The target was the Stage 0 sporulation protein A homolog from Eubacteriales.

Target sequence: MMKMIAVDNRPDRLTELADCLRRAFPEAEIEAFIDPGLAVQYSFKNQVDIAFTEHSMRRLDGIQVAEGIHFFRPETMIYLLTDAGVPVRKVTHKEVAGSFTRPLDAADIRKKVLYDHELWERKLRAKHTFFPSNTRSRRSEL

Starting minibinder, 82 residues: SPEEERREIHKETAEEFKEAFDRFDELIEAVEGLENKEELKEALLDKLIDESLSILAKAKEKFAKVDEREDEEEEEEEEEEE

This is the structural model for those sequences.
Amino acid sequence: MMKMIAVDNRPDRLTELADCLRRAFPEAEIEAFIDPGLAVQYSFKNQVDIAFTEHSMRRLDGIQVAEGIHFFRPETMIYLLTDAGVPVRKVTHKEVAGSFTRPLDAADIRKKVLYDHELWERKLRAKHTFFPSNTRSRRSEL
Amino acid sequence: SPEEERREIHKETAEEFKEAFDRFDELIEAVEGLENKEELKEALLDKLIDESLSILAKAKEKFAKVDEREDEEEEEEEEEEE
Repeated sequence: MMKMIAVDNRPDRLTELADCLRRAFPEAEIEAFIDPGLAVQYSFKNQVDIAFTEHSMRRLDGIQVAEGIHFFRPETMIYLLTDAGVPVRKVTHKEVAGSFTRPLDAADIRKKVLYDHELWERKLRAKHTFFPSNTRSRRSEL
Repeated sequence: SPEEERREIHKETAEEFKEAFDRFDELIEAVEGLENKEELKEALLDKLIDESLSILAKAKEKFAKVDEREDEEEEEEEEEEE
């Protein structure tokens, strides 16, 4: 069961995001947060596979949410949401897998997220699979 | 090295977040039996946000200083190659 969170301090945008995510991923469990601080705390207490956060929020913005989640959950894929014409600086934010511009399209989100998730899982398997070295003890234990 | 400093900053920052979240959980539990618990819980949530902002701001400042020192070292090396 894939666990997703949605973060946006505006109730109307959060409802649209959550409904879009339910359509894109009917198999996923989705938790929605108006309060970005609670979203970061939630990721400390609970596994989160994918997070979607509004980029522009007061007090704690989407980049800060991503930084906070990443400190506890470096494996979580994080996406920013923006309005058209709002610039997003992607080059310096290693915590962020990508972004989506409104209006949100469930099919586009599903396609990109599933593609990115496959690549992400391959990277995790490569990191956990120790490639051959001078030690033979790992092989003998298998 | 700059990479070792960045790893240490990340570790310290994650520990600060953990401590703030643990304190929040303890206080939330402690106020559960009180008559004004909803008002107290709201104040605790506001404090958690303020602490999270402070922790992030301190971490970003520390990262920025590491980046600044690294840039200065690169400039000095380029000048010596003239």

All structures and binding effects here were inferred by computation, and none was measured.

Round 1 swapped F to L at binder position 24, and on a quick pass this was predicted to hurt binding. F24, in helix 1, had only grazed the target's Q41, yet with leucine there the binder could not be placed reliably. So faint a contact did not explain the loss. The starting design remained the reference, the best design so far.

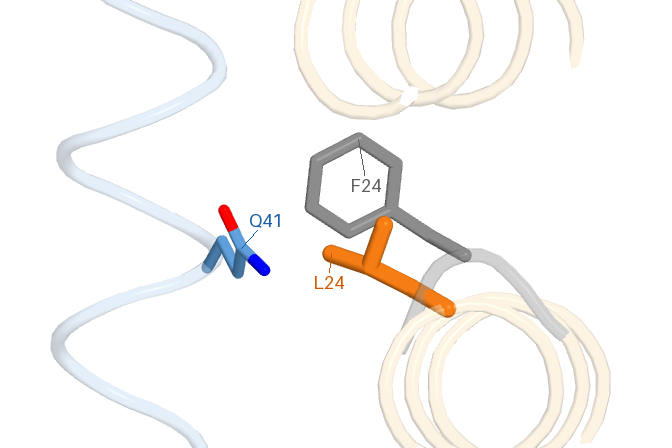
F to L at position 24 near target Q41, with the old side chain in gray, the new one in orange and the target in blue. In every panel, a dashed line is a polar contact in that particular model; the description keeps to bonds found in a majority of the models.

In round 2, swapping K to F at position 18 cost predicted affinity. The binder's K18, in helix 1, had rested against target F44. A second aromatic ring might seem a natural partner for F44, but the variant had no dependable pose. Perhaps lysine suited the spot because its flexible carbon chain could lie on the ring while its charge stayed in water. K18 was kept.

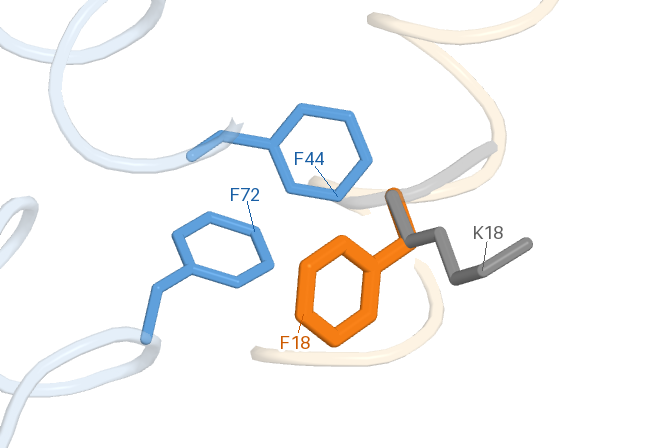
K to F at position 18, laid onto the earlier pose, with target F44 and F72.

Computationally, the round 3 binder, carrying K to L at position 60, bound less favorably than the reference. K60, in helix 2, had been just within reach of the target's E67. Leucine removed a positive charge near that acid, and no trustworthy complex emerged. Even a loose attraction may have been useful, and the swap was dropped.

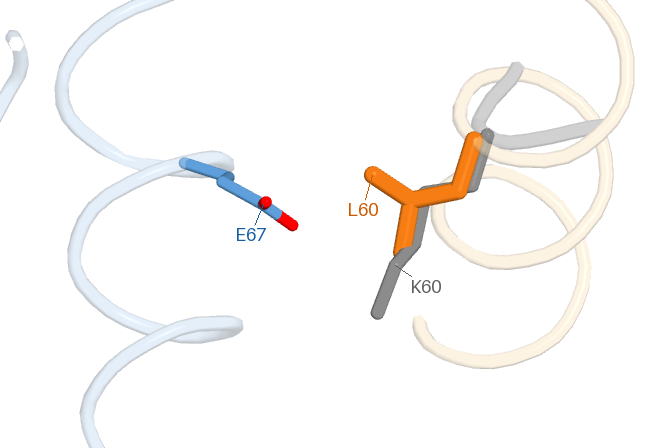
K to L at position 60, overlaid on the earlier pose beside target E67.

With K to Q at position 60 in round 4, binding was expected to decrease relative to the reference. The light touch on target E67 again gave way to an uncertain placement. Glutamine is polar but neutral, so this result and the leucine one together suggested that lysine's charge mattered more than polarity alone. K60 stayed.

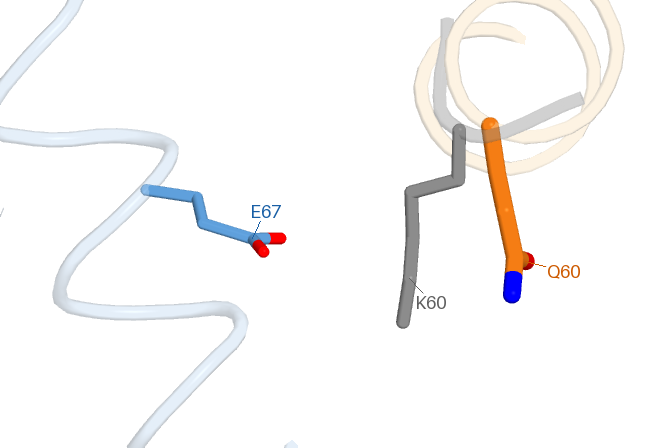
K to Q at position 60, overlaid on the earlier pose beside target E67.

Round 5 tried I to R at position 49, which the prediction suggested would hurt binding. I49, in binder helix 2, had leaned on the target's R59, whereas the arginine variant found no clear binding mode. A long, positive side chain next to a target arginine could have brought both crowding and repulsion. The reference was unchanged.

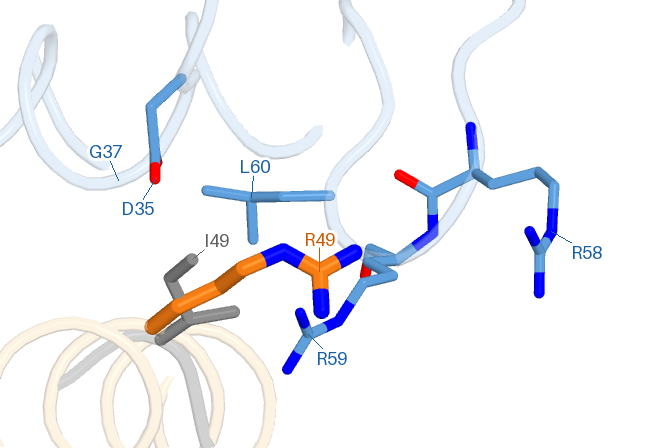
I to R at position 49, set on the earlier pose among target D35, G37, R58, R59 and L60.

As a result of L to T at position 48 in round 6, modelled affinity fell. L48, in helix 2, had made no consistent contact with the target, and the variant could not be positioned with confidence, so contacts offered no explanation. Threonine is more polar and less suited to helices than leucine, and may have unsettled the binder itself. Leucine was retained.

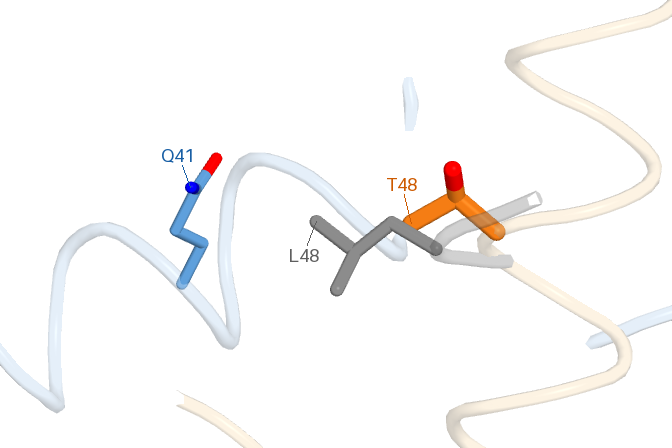
L to T at position 48, shown with target Q41.

In round 7, the binder with F to V at position 21 was computed to bind worse than the reference. F21 had reached from helix 1 into a patch formed by the target's V40, Q41, F44 and F72. With valine there was no reliable pose, plausibly because such a short side chain could not cover this largely nonpolar surface. The swap was discarded.

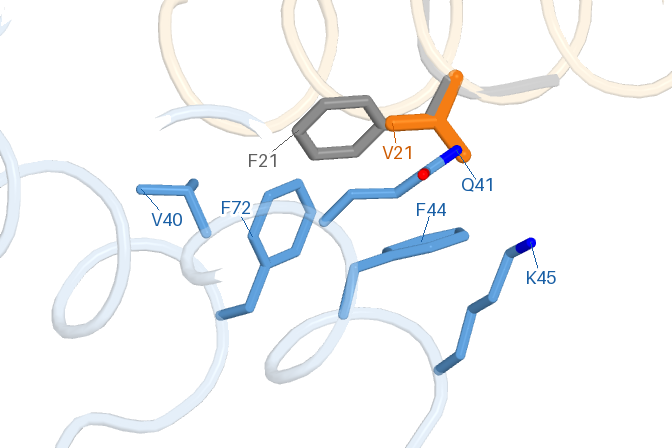
F to V at position 21, laid onto the earlier pose, with target V40, Q41, F44, K45 and F72.

Round 8 swapped F to L at position 21, and expected binding again fell below the reference. Leucine is longer than valine and still hydrophobic, but it also gave no convincing replacement for the contacts with target V40, Q41, F44 and F72. The patch seemed to need the size or flat aromatic face of phenylalanine, which stayed in place.

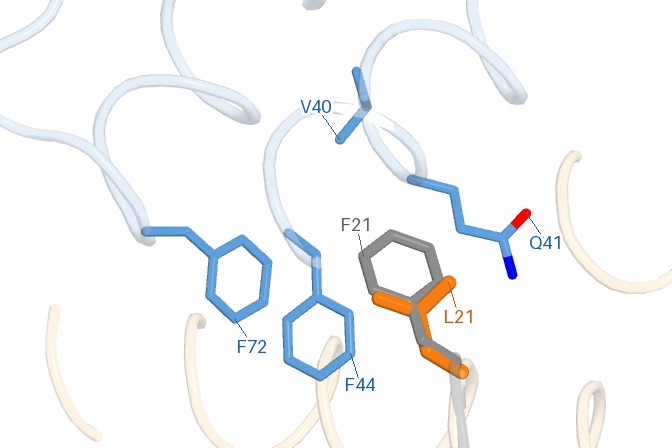
F to L at position 21, laid onto the earlier pose, with target V40, Q41, F44 and F72.

A quick pass on A to Y at position 14, in round 9, predicted a large gain in binding. A14, in helix 1, had scarcely reached the target's F71 and F72, while Y14 settled against target F44 and F72. Elsewhere, a backbone hydrogen bond appeared between binder F21 and target Q41. The larger ring probably buried aromatic surface that alanine's methyl group had left uncovered. This design became the reference, and Y14 was carried forward.

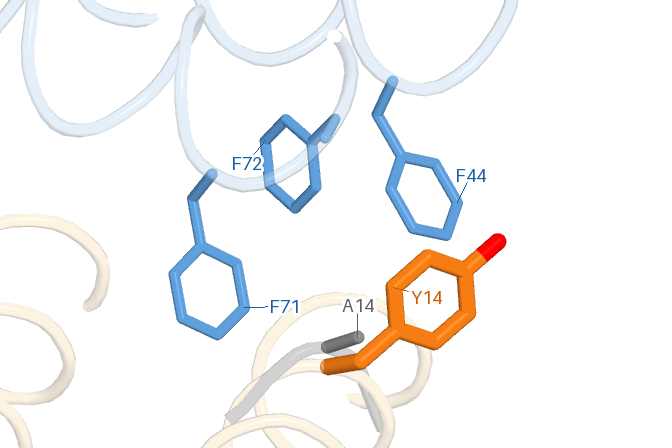
A to Y at position 14, with the old binder laid onto the new pose near target F44, F71 and F72.

In round 10, L to M at position 53 caused a steep loss of predicted affinity. L53, in helix 2, had sat against the target's L60 and Q64. Methionine only skimmed those residues and target R59, and the backbone hydrogen bond between binder F21 and target Q41 disappeared. Although the side chains are similar in size, branched leucine apparently gave a firmer fit than flexible methionine. L53 was kept.

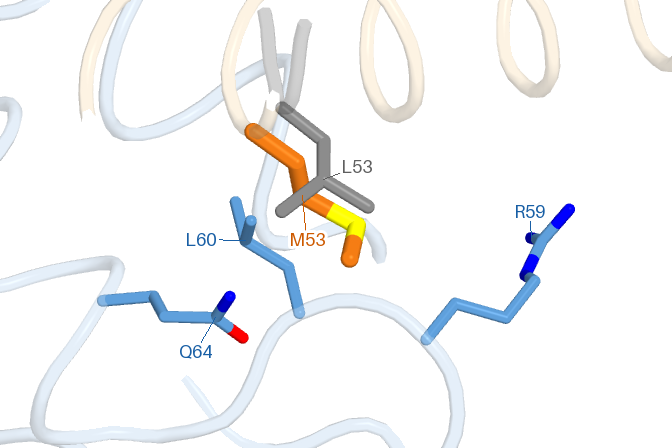
L to M at position 53, with target R59, L60 and Q64.

Computationally, F to Y at position 21 in round 11 left the binder far behind the reference. F21 had contacted target V40, Q41, F44 and F72 and shared the backbone hydrogen bond with Q41, but the tyrosine variant had no credible placement. The added hydroxyl may have lacked room or been buried without a partner. Together with valine and leucine, this pointed to a site closely matched to phenylalanine, and the reference stood.

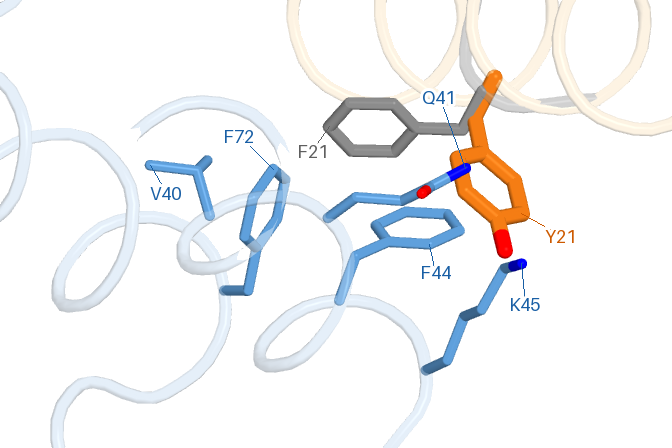
F to Y at position 21, overlaid on the earlier pose with target V40, Q41, F44, K45 and F72.

Once I was swapped to G at position 49 in round 12, binding was expected to increase over the reference. I49 had pressed on target R59, whereas glycine only brushed R59 and L60, and the binder's E42 gained a salt bridge to R59. Glycine usually costs helix stability, but removing bulk may have let the target's arginine reach a charged partner. That would also fit the poor showing of a large side chain here in round 5. G49 joined Y14 in the new reference.

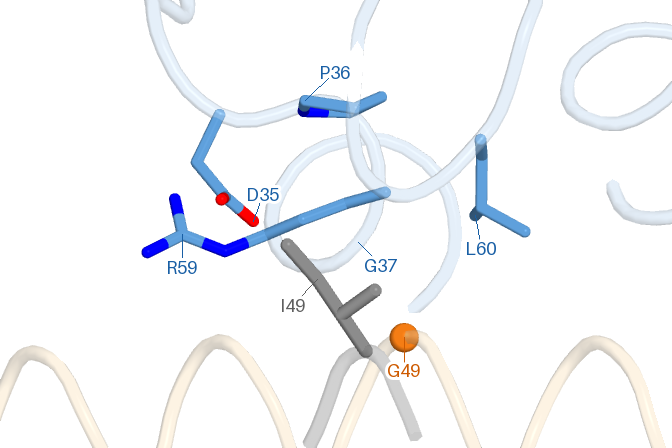
I to G at position 49, with target D35, P36, G37, R59 and L60.

Round 13 swapped E to D at position 42, which looked very damaging to predicted binding. E42, in helix 2, had held target R59 through a salt bridge and a backbone hydrogen bond, while D42 hardly reached it. Aspartate has the same charge but is one carbon shorter, so reach was the likely problem. A new contact between binder F63 and target F71 did not make up the difference, and E42 stayed.

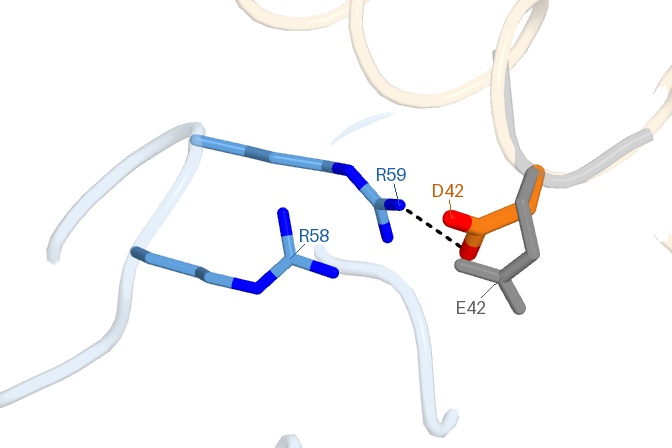
E to D at position 42, with the old binder laid onto the new pose beside target R58 and R59.

As a result of D to N at position 25 in round 14, computed affinity dropped sharply. D25, in helix 1, had formed a hydrogen bond to the target's Q41 and a salt bridge with its K45. The variant's pose was uncertain. Asparagine keeps roughly the same shape and can still hydrogen bond, which suggested that the negative charge was the important feature. The swap was not kept.

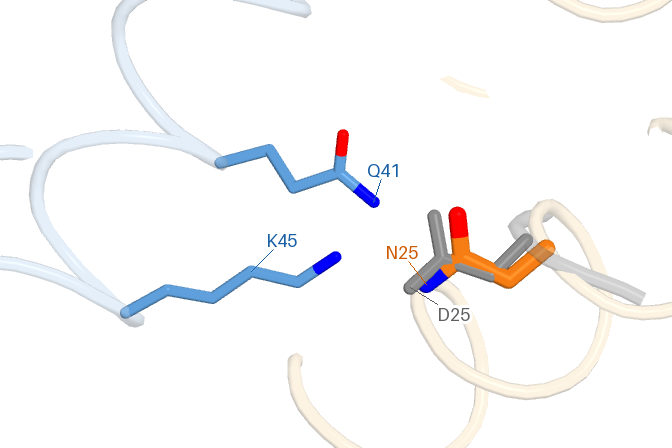
D to N at position 25, set on the earlier pose with target Q41 and K45.

In round 15, the binder carrying F to R at position 24 was modelled as binding far less favorably than the reference. By then F24 lay against the target's L38 and Q41, and arginine left no reliable arrangement. A charged group was probably a poor neighbor for L38. Since nonpolar leucine had also lost ground here, the ring's shape may have mattered too. F24 remained.

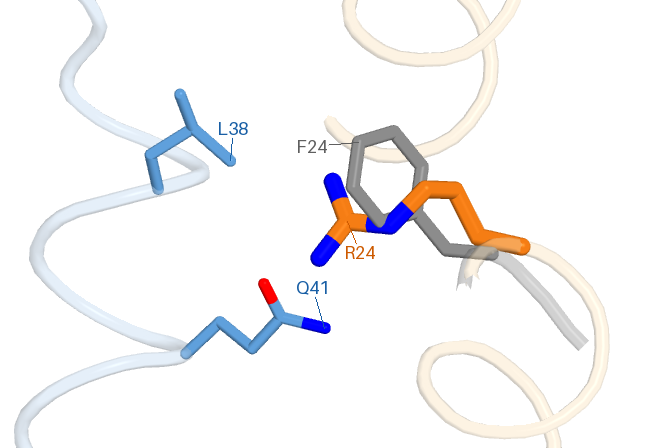
F to R at position 24, set on the earlier pose with target L38 and Q41.

With L to Y at position 56 in round 16, binding was expected to fall far below the reference. L56, in helix 2, had nestled against a target helix at E67 and G68, but the variant could not be placed with any certainty. Glycine lets a neighboring side chain come close to the backbone, and a space that fitted leucine may have been too tight for a long, rigid ring. Leucine stayed.

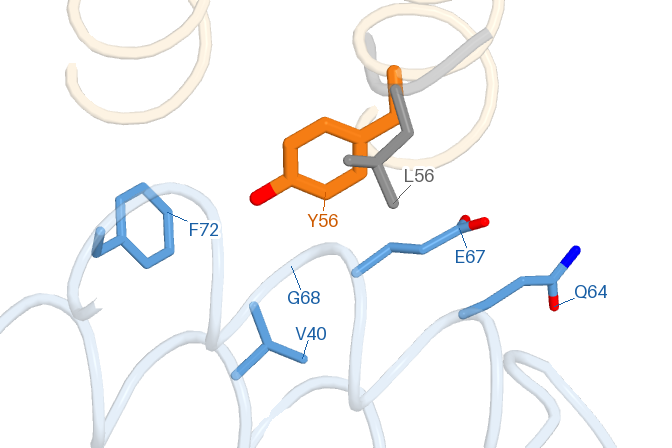
L to Y at position 56, laid onto the earlier pose among target V40, Q64, E67, G68 and F72.

A quick pass on D to R at position 25, in round 17, predicted severe harm to binding. The aspartate's links to target Q41 and K45 gave way to an unresolved pose. Arginine would put a bulky positive group beside K45, and as with asparagine, the result fitted a need for negative charge there. The reference kept D25.

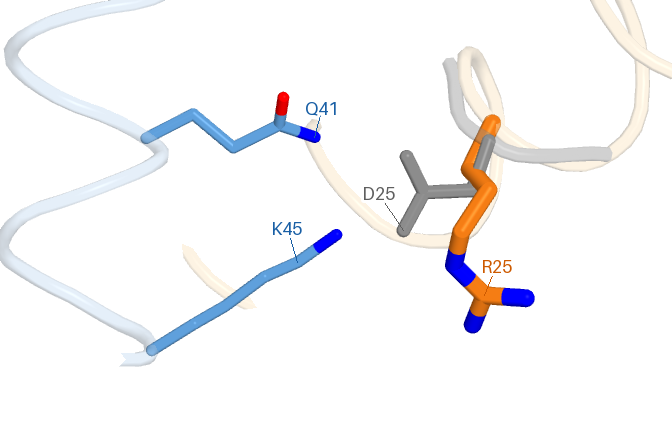
D to R at position 25, overlaid on the earlier pose with target Q41 and K45.

In round 18, swapping G to A at position 49 raised predicted affinity. Where glycine had made only glancing contact with target R59 and L60, alanine fitted against both, and the salt bridge from binder E42 to R59 survived. A methyl group seemed enough to fill the space without the crowding suspected for isoleucine and arginine. Alanine also favors a helix much more than glycine does. This swap was carried forward.

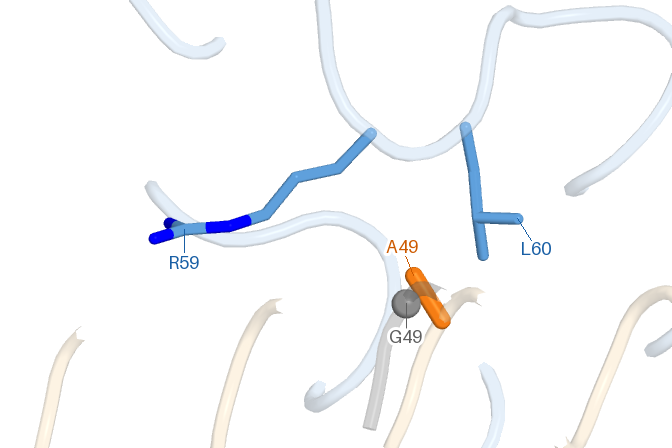
G to A at position 49, with target R59 and L60.

The best design overall came from round 18 and differed from the start by A to Y at position 14 and I to A at position 49. It was predicted to bind far better than the starting design, with a confidently modelled interface.

Final sequence: SPEEERREIHKETYEEFKEAFDRFDELIEAVEGLENKEELKEALLDKLADESLSILAKAKEKFAKVDEREDEEEEEEEEEEE

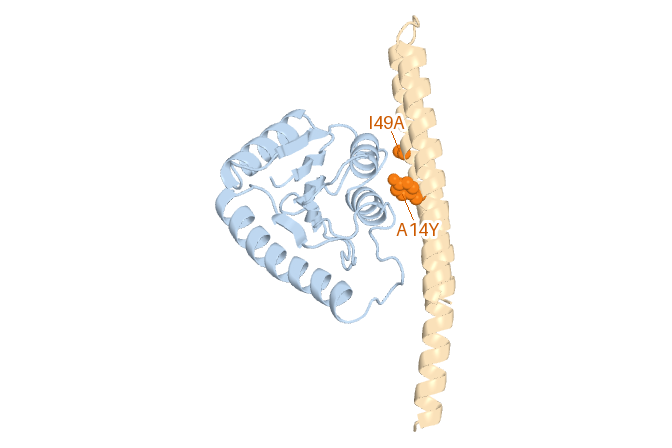
The whole final complex, with the target in pale blue, the binder in pale orange and the side chains that differ from the start as orange spheres.

On binder helix 1, the predictions favored aromatic side chains facing the target's F44, F71 and F72. In the final model, Y14 and K18 lay on F44, F17 spanned the aromatic patch, and H10 and T13 met F71, with H10 also hydrogen bonding to its backbone. Positions 10, 13 and 17 were never varied, so their preferences remained untested. Phenylalanine was preferred at 21, against target V40, Q41, F44 and F72, and at 24, against target L38. Position 25 favored an acid for target Q41 and K45.

On helix 2, they favored a small side chain at 49, with alanine the best tried, and the full reach of glutamate at 42, both serving target R59. Binder D46 also paired with that arginine, and K60 paired with target E67. Leucines supplied the packing, with L45 on target D35, L38 and R59, L48 on target G37, L53 on target L60 and Q64, and L56 on target E67.

The predictions argued against bulk at binder position 49, the aromatic swaps at 18 and 56, threonine at 48, and losing the charge at 25 or 60. They also gave reason to be wary of swaps that look conservative, since F to Y at 21, D to N at 25, E to D at 42 and L to M at 53 each brought a large loss in predicted binding.